Design review of an antibody Fv against a bacterial Asp23/Gls24 family envelope stress response protein

The binder covers a surface made of the target's C-terminal strand, the start of a neighbouring helix and an adjacent loop. Every structure and binding outcome here is a computed prediction, and none has been measured.

Target sequence: MQKEESRTDLGTISIHKNVIASVASLAACEIDGVKRIGGDFKTGLLEFVGKKAYFAIKVQIDKNEEVNVDIPLVIKYGYNIPEVANKVQENVRRALEKMTDVLIKDINISVQGIEKA

Starting design: VH: EVQLQESGPSLVKPSQTLSLTCSVTGDSITSDVWSWIRKFPGNKLEYMGYIDYSGGTYYHPSLKSRISITRDTSKNQYYLQLNSVTTEDTATYYCASYFDGVWGAGTTVTVSS VL: DIVLTQSPATLSVTPGDSVSLSCRASQSILNVLHWYQQKSHESPRLLIKYASQSGSGIPSRFSGSGSGTDFTLSINSVETEDFGMYFCQQIFTESETFGGGTKLEIK

Predicted structure:
Amino acid sequence: MQKEESRTDLGTISIHKNVIASVASLAACEIDGVKRIGGDFKTGLLEFVGKKAYFAIKVQIDKNEEVNVDIPLVIKYGYNIPEVANKVQENVRRALEKMTDVLIKDINISVQGIEKA
Amino acid sequence: EVQLQESGPSLVKPSQTLSLTCSVTGDSITSDVWSWIRKFPGNKLEYMGYIDYSGGTYYHPSLKSRISITRDTSKNQYYLQLNSVTTEDTATYYCASYFDGVWGAGTTVTVSS
Amino acid sequence: DIVLTQSPATLSVTPGDSVSLSCRASQSILNVLHWYQQKSHESPRLLIKYASQSGSGIPSRFSGSGSGTDFTLSINSVETEDFGMYFCQQIFTESETFGGGTKLEIK
Repeated sequence: MQKEESRTDLGTISIHKNVIASVASLAACEIDGVKRIGGDFKTGLLEFVGKKAYFAIKVQIDKNEEVNVDIPLVIKYGYNIPEVANKVQENVRRALEKMTDVLIKDINISVQGIEKA
Repeated sequence: EVQLQESGPSLVKPSQTLSLTCSVTGDSITSDVWSWIRKFPGNKLEYMGYIDYSGGTYYHPSLKSRISITRDTSKNQYYLQLNSVTTEDTATYYCASYFDGVWGAGTTVTVSS
Repeated sequence: DIVLTQSPATLSVTPGDSVSLSCRASQSILNVLHWYQQKSHESPRLLIKYASQSGSGIPSRFSGSGSGTDFTLSINSVETEDFGMYFCQQIFTESETFGGGTKLEIK
């Protein structure tokens, strides 16, 4: 398999995965009703979750070079969950499509919790 | 430890108003969202509505014309009123916390002449 | 309203068996589904939240999986205290609904 498309691109793909996750995180958090990206609190590293929340976002590139993004959300209580999920999907897709090198397949939303606003 | 206890009449006549109280201990009523759920004979559960920590309410559309949920923060209690009951309102009524998922033991209400 | 269909309606097992209970939603609810256990004459107990997160104090033999429309509650090595009713609940919409329940009983 051509190493430059995947391999040089594997280093580039790794960088693009982090950039994709970071852009997705910012776009998701722009939507009213999103409290935060679902972080891992097991380690007690709460101050790093805010800056590195995109580590909870999983980015997968399939064999057709299409990107799948899984976004875990903590949603504010009182918001319409279907509406928030749809707005997040739409805004994240819009933000990622501005990156001309990125072909987006699926943006999957999961709910890690509902918390007071 | 949050605990919830339902209280009220066990028998109500058709066309009357069913009034139930939920007493909450171990947490402030202003710190959670508080639900009413009922279980019909035959084990069917129905979500009735809630009152949230700001005093806002939600009522299931099928009950919206007959239901009222209120609270008294000084007594740490919240209430269910269901107007114009029929025998189809015979059920076990539960109060529950939304965020903790803790339910009361339930109180059985029979609607009968 | 979103209909939750639980199957089977009754499941007869011997302690030590492993079982799976199904809950199917009439439309996608993402992973916004809870599982409750209710034993005779007791209040319901939250087992699993958001399809797969364990409730507080819940034994590890209980686990949940699924997303979209198909959800499973698994009980690995059923114990005698596990017999009772099991309900799924969706909180995806404000018109929250429950499944019809699965009765877990001794064979």

Numbering runs sequentially along each chain. Binder residues are marked heavy or light, and all others belong to the target. The heavy chain gathers around Y77 in the loop and reaches I114 to K116. The light chain lies along the strand from I109 to I114 and covers I81 and P82 on the helix. Each round is compared with the parent sequence, the best design so far.

Round 1 evaluates heavy Y53→L in CDR-H2 and heavy F99→Q in CDR-H3. Both original rings touch Y77 and K116, and heavy F99 also meets I114 and E115. The result is predicted to be a far looser binder than the parent sequence, with no reliable pose. Flat rings suit a tyrosine and the hydrocarbon stem of a lysine, so either loss could matter.

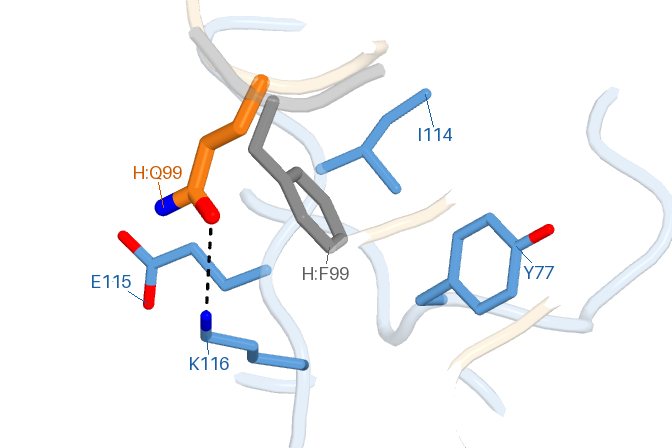
Heavy F99→Q near Y77, I114, E115 and K116, with the old side chain gray, the new one orange and target residues blue. In every panel, a dashed line is a polar contact in that particular model; the description keeps to bonds found in a majority of the models.

Round 2 combines heavy V33→A, heavy F99→H and light V32→L. Heavy V33 and heavy F99 both lie against Y77, while light V32 touches I81 and V111. Predicted affinity drops sharply, and the binder cannot be placed with confidence. Alanine and histidine offer less nonpolar surface, and leucine may crowd its site.

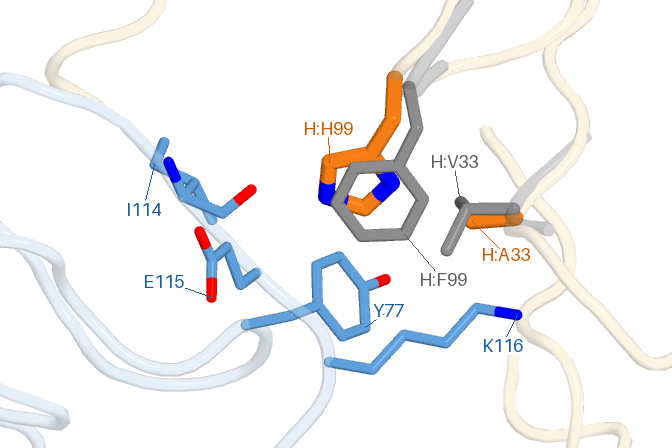
Heavy F99→H and heavy V33→A on the parent's pose, with Y77 and I114 to K116.

Round 3 pairs heavy Y53→N, at the contact with Y77 and K116, with light F92→E, whose CDR-L3 ring covers I81 and P82. There is reason to expect much weaker binding. No dependable complex emerges, and a carboxylate plausibly suits that nonpolar patch poorly, though a heavy-chain ring is lost too.

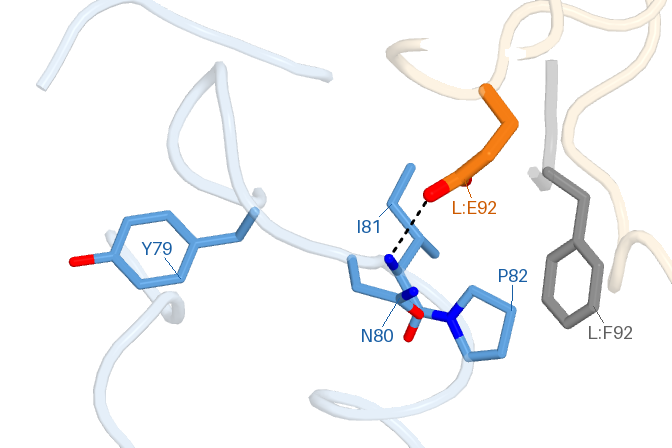
Light F92→E beside Y79, N80, I81 and P82.

Round 4 makes light V32→N, light Q53→T and light I91→M. The valine contacts I81 and V111, the glutamine hydrogen-bonds to Q112, and the isoleucine grazes I81 and I114. The set presumably makes a far inferior binder, and its pose is unresolved. Asparagine puts polarity against hydrophobic side chains, and threonine may be too short to reach Q112.

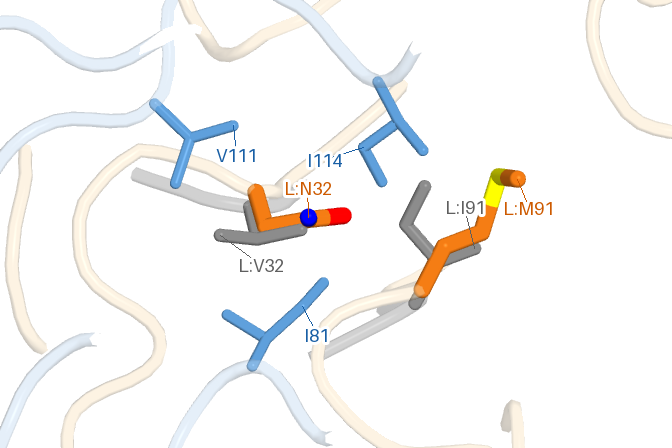
Light V32→N and light I91→M on the parent's pose, with I81, V111 and I114.

Round 5 tries heavy V33→W, next to Y77, with light F92→V, over I81 and P82. The variant likely ranks far below the parent sequence as a binder. No firm pose is available to inspect, but tryptophan may overfill one site while valine leaves the other uncovered.

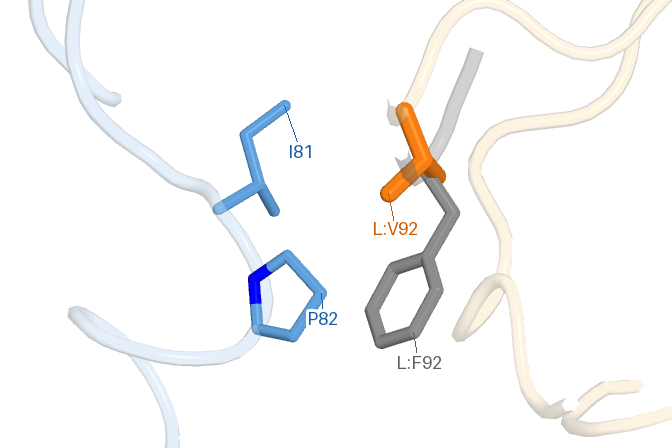
Light F92→V beside I81 and P82.

Round 6 brings together heavy Y53→M, heavy F99→Q and light V32→A, replacing the rings on Y77 and K116 and the valine on I81 and V111. These mutations are predicted to be highly detrimental to binding, and the docking is uncertain. Flexible methionine and glutamine probably substitute poorly for rings, and alanine thins the light chain's contact as well.

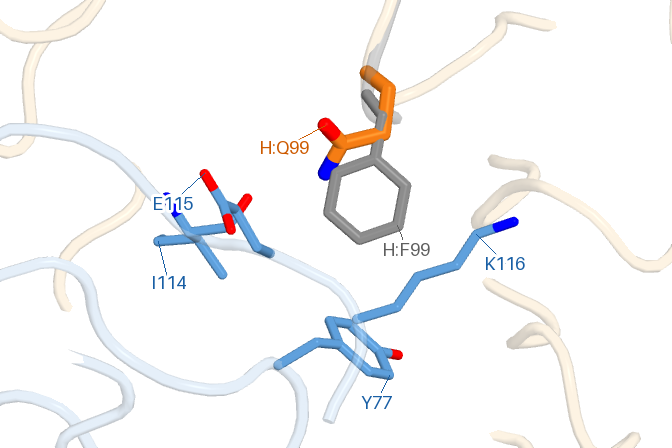
Heavy F99→Q on the parent's pose, with Y77 and I114 to K116.

Round 7 evaluates heavy Y98→R and light N31→M. The tyrosine rests on Y77, and the CDR-L1 asparagine lies along S110 and V111, hydrogen-bonding to the V111 backbone. The model gives a much looser binder with no settled position. Methionine cannot make that side-chain bond, though the new charge near Y77 could also be responsible.

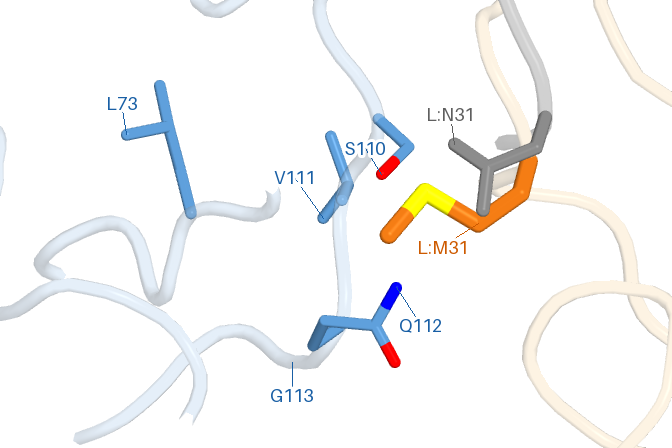
Light N31→M on the parent's pose, with L73 and S110 to G113.

Round 8 joins light N31→I to light Y50→Q. The asparagine bonds to the V111 backbone, while the CDR-L2 tyrosine spans V111 to I114 and bonds to the I114 backbone. Computed affinity falls steeply, leaving no trustworthy pose. Altering both partners of the strand backbone together probably loosens the light chain's hold.

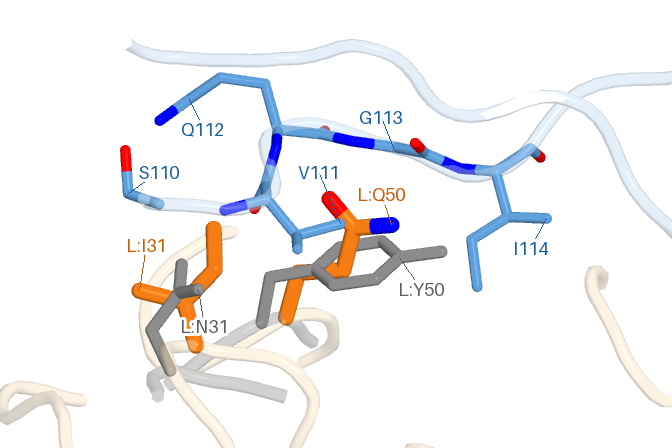
Light Y50→Q and light N31→I on the parent's pose, along S110 to I114.

Round 9 makes only light F92→M, at the ring on I81 and P82. There is reason to expect weaker binding. Methionine still touches both residues, so hydrophobic contact alone seems insufficient. A rigid aromatic face probably fits better against the proline ring.

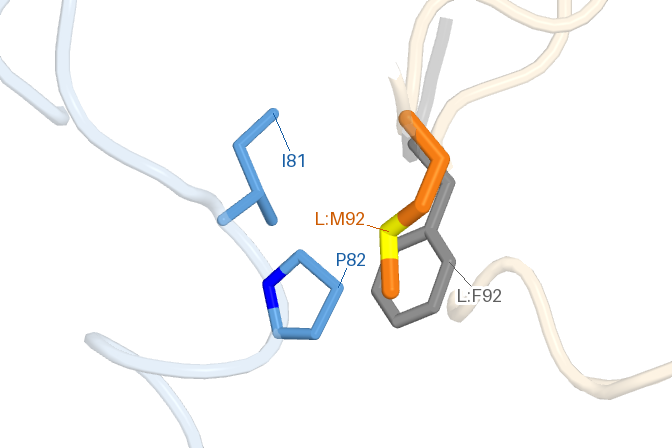
Light F92→M beside I81 and P82.

Round 10 combines heavy V33→L, beside Y77, with light N31→M, at the bond to V111. The pair presumably yields a greatly inferior binder, which the model cannot position reliably. The missing hydrogen bond is again a candidate, as is a poor fit for the longer leucine.

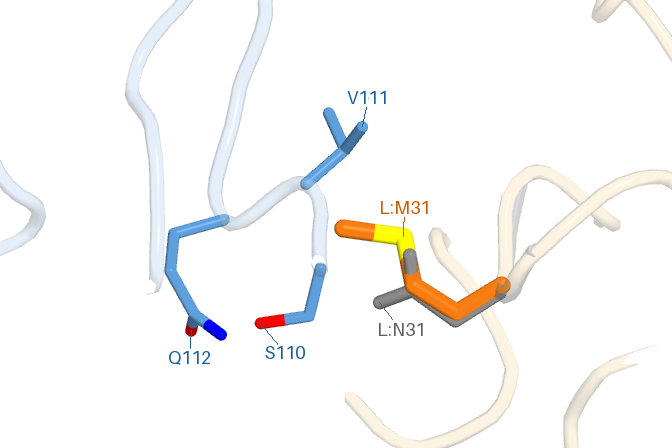
Light N31→M on the parent's pose, with S110, V111 and Q112.

Round 11 makes heavy Y53→N, light L30→S and light E96→L. The tyrosine touches Y77 and K116, the leucine touches I109, and the glutamate has no lasting target contact. This binder likely ranks far below the parent sequence, and its placement is unclear. Swapping two large contact residues for small polar ones may cost too much packing.

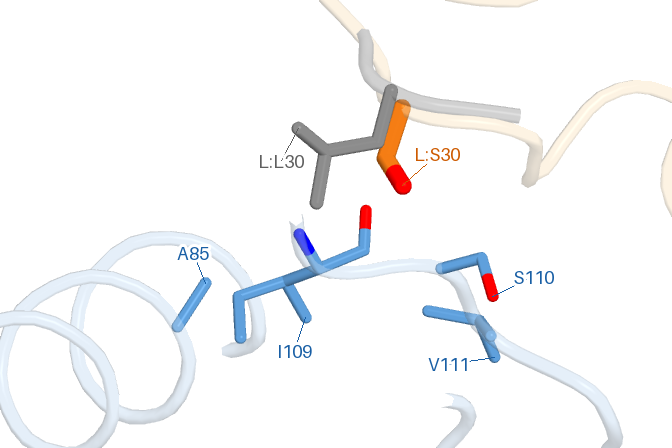
Light L30→S on the parent's pose, with A85 and I109 to V111.

Round 12 pairs heavy Y53→F, on Y77 and K116, with light F92→Y, on I81 and P82. The pair is predicted to benefit binding and becomes the parent sequence. Both new rings keep the same partners, although heavy Y98 loses contact with Y77 and heavy F99 with K116. Staying aromatic probably preserves the fit, but the contacts do not explain the gain or show which mutation supplies it.

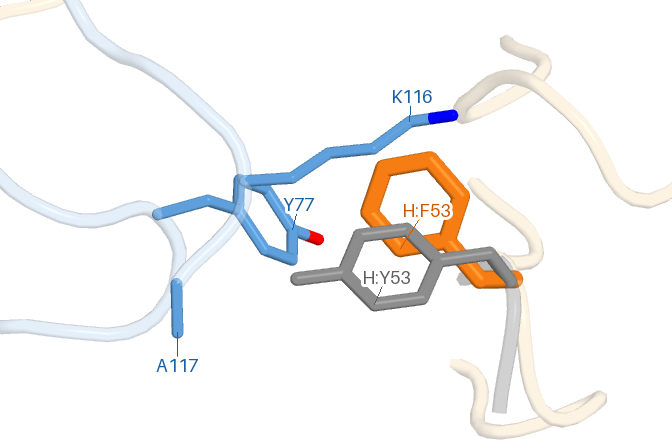
Heavy Y53→F beside Y77, K116 and A117.

Round 13 evaluates heavy D52→N, a CDR-H2 residue that lies against Y77. The result is a predicted tighter binder, and the mutation is carried forward. The asparagine has no persistent target contact, but heavy Y98 returns to Y77, and heavy F99 engages E115 and K116 while leaving I114. Removing the charge may let the neighbouring rings settle more favorably.

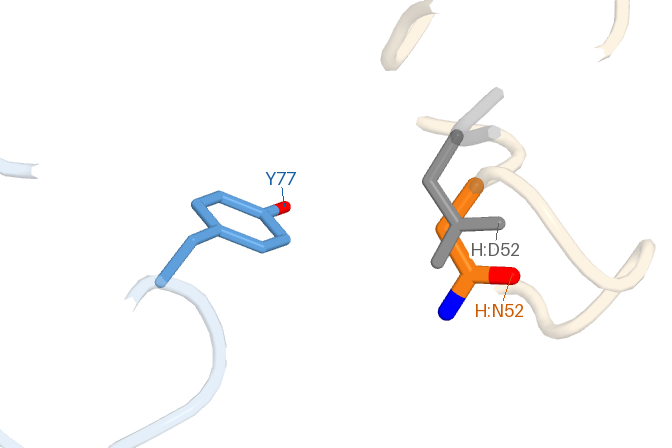
Heavy D52→N near Y77.

Round 14 tries heavy V33→F, against Y77, with light I91→Y, which replaces a glancing contact with I81 and I114. Modelled affinity decreases greatly, and no convincing pose remains. Either added ring may need more room than the interface offers.

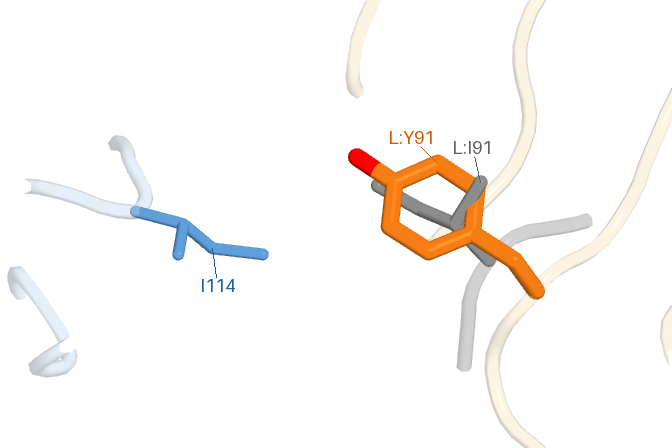
Light I91→Y on the parent's pose, near I114.

Round 15 makes heavy S54→D, light G55→A and light E96→P, at positions with no regular target contact. There is reason to expect stronger binding, and all three are kept. The new residues also stay clear of the target, but heavy N52 now packs against Y77 and hydrogen-bonds to it. The effect is probably indirect, perhaps through loop shape, and cannot be assigned to one mutation.

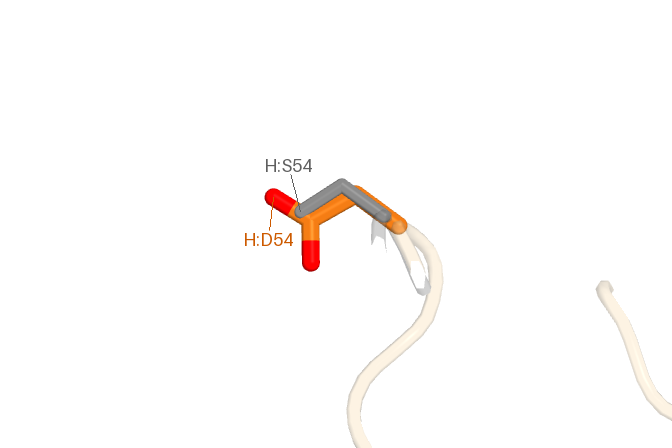
Heavy S54→D, with no target residue close enough to draw.

The round 15 design is the best overall and is predicted to bind far better than the start, with a confidently modelled interface. It carries heavy D52→N, Y53→F and S54→D, and light G55→A, F92→Y and E96→P.

Final design: VH: EVQLQESGPSLVKPSQTLSLTCSVTGDSITSDVWSWIRKFPGNKLEYMGYINFDGGTYYHPSLKSRISITRDTSKNQYYLQLNSVTTEDTATYYCASYFDGVWGAGTTVTVSS VL: DIVLTQSPATLSVTPGDSVSLSCRASQSILNVLHWYQQKSHESPRLLIKYASQSASGIPSRFSGSGSGTDFTLSINSVETEDFGMYFCQQIYTESPTFGGGTKLEIK

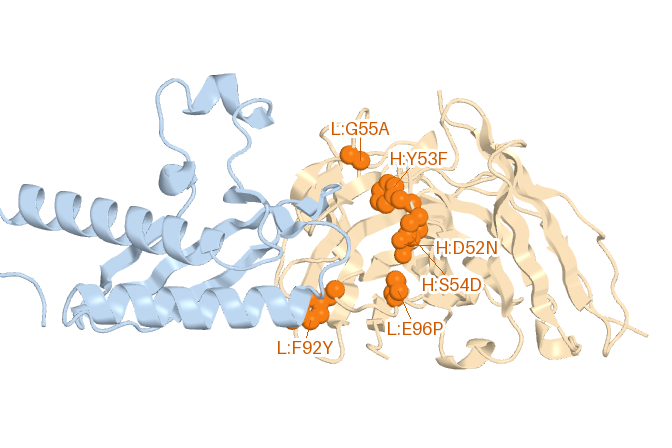
The final complex, with the target pale blue, the binder pale orange and mutated side chains as orange spheres.

The predictions favor a binder that surrounds Y77 with aromatic rings at heavy 53, 98 and 99, a compact valine at heavy 33, and asparagine rather than aspartate at heavy 52. The rings at heavy 53 and 99 also cover K116, which takes a hydrogen bond from the heavy S31 backbone. Along the strand, the favored design retains light N31, Y50 and Q53 as partners for the backbone of V111, I114 and Q112 respectively. On the hydrophobic patch, it keeps light V32 against I81 and V111, and an aromatic at light 92 over I81 and P82.

The predictions argue against replacing contact rings with aliphatic or polar side chains, removing the strand's hydrogen-bond partners, or resizing heavy V33 and light V32. Only the ring at light 92 and the amide at heavy 52 are tested in isolation, so the other preferences are inferences from combined mutations.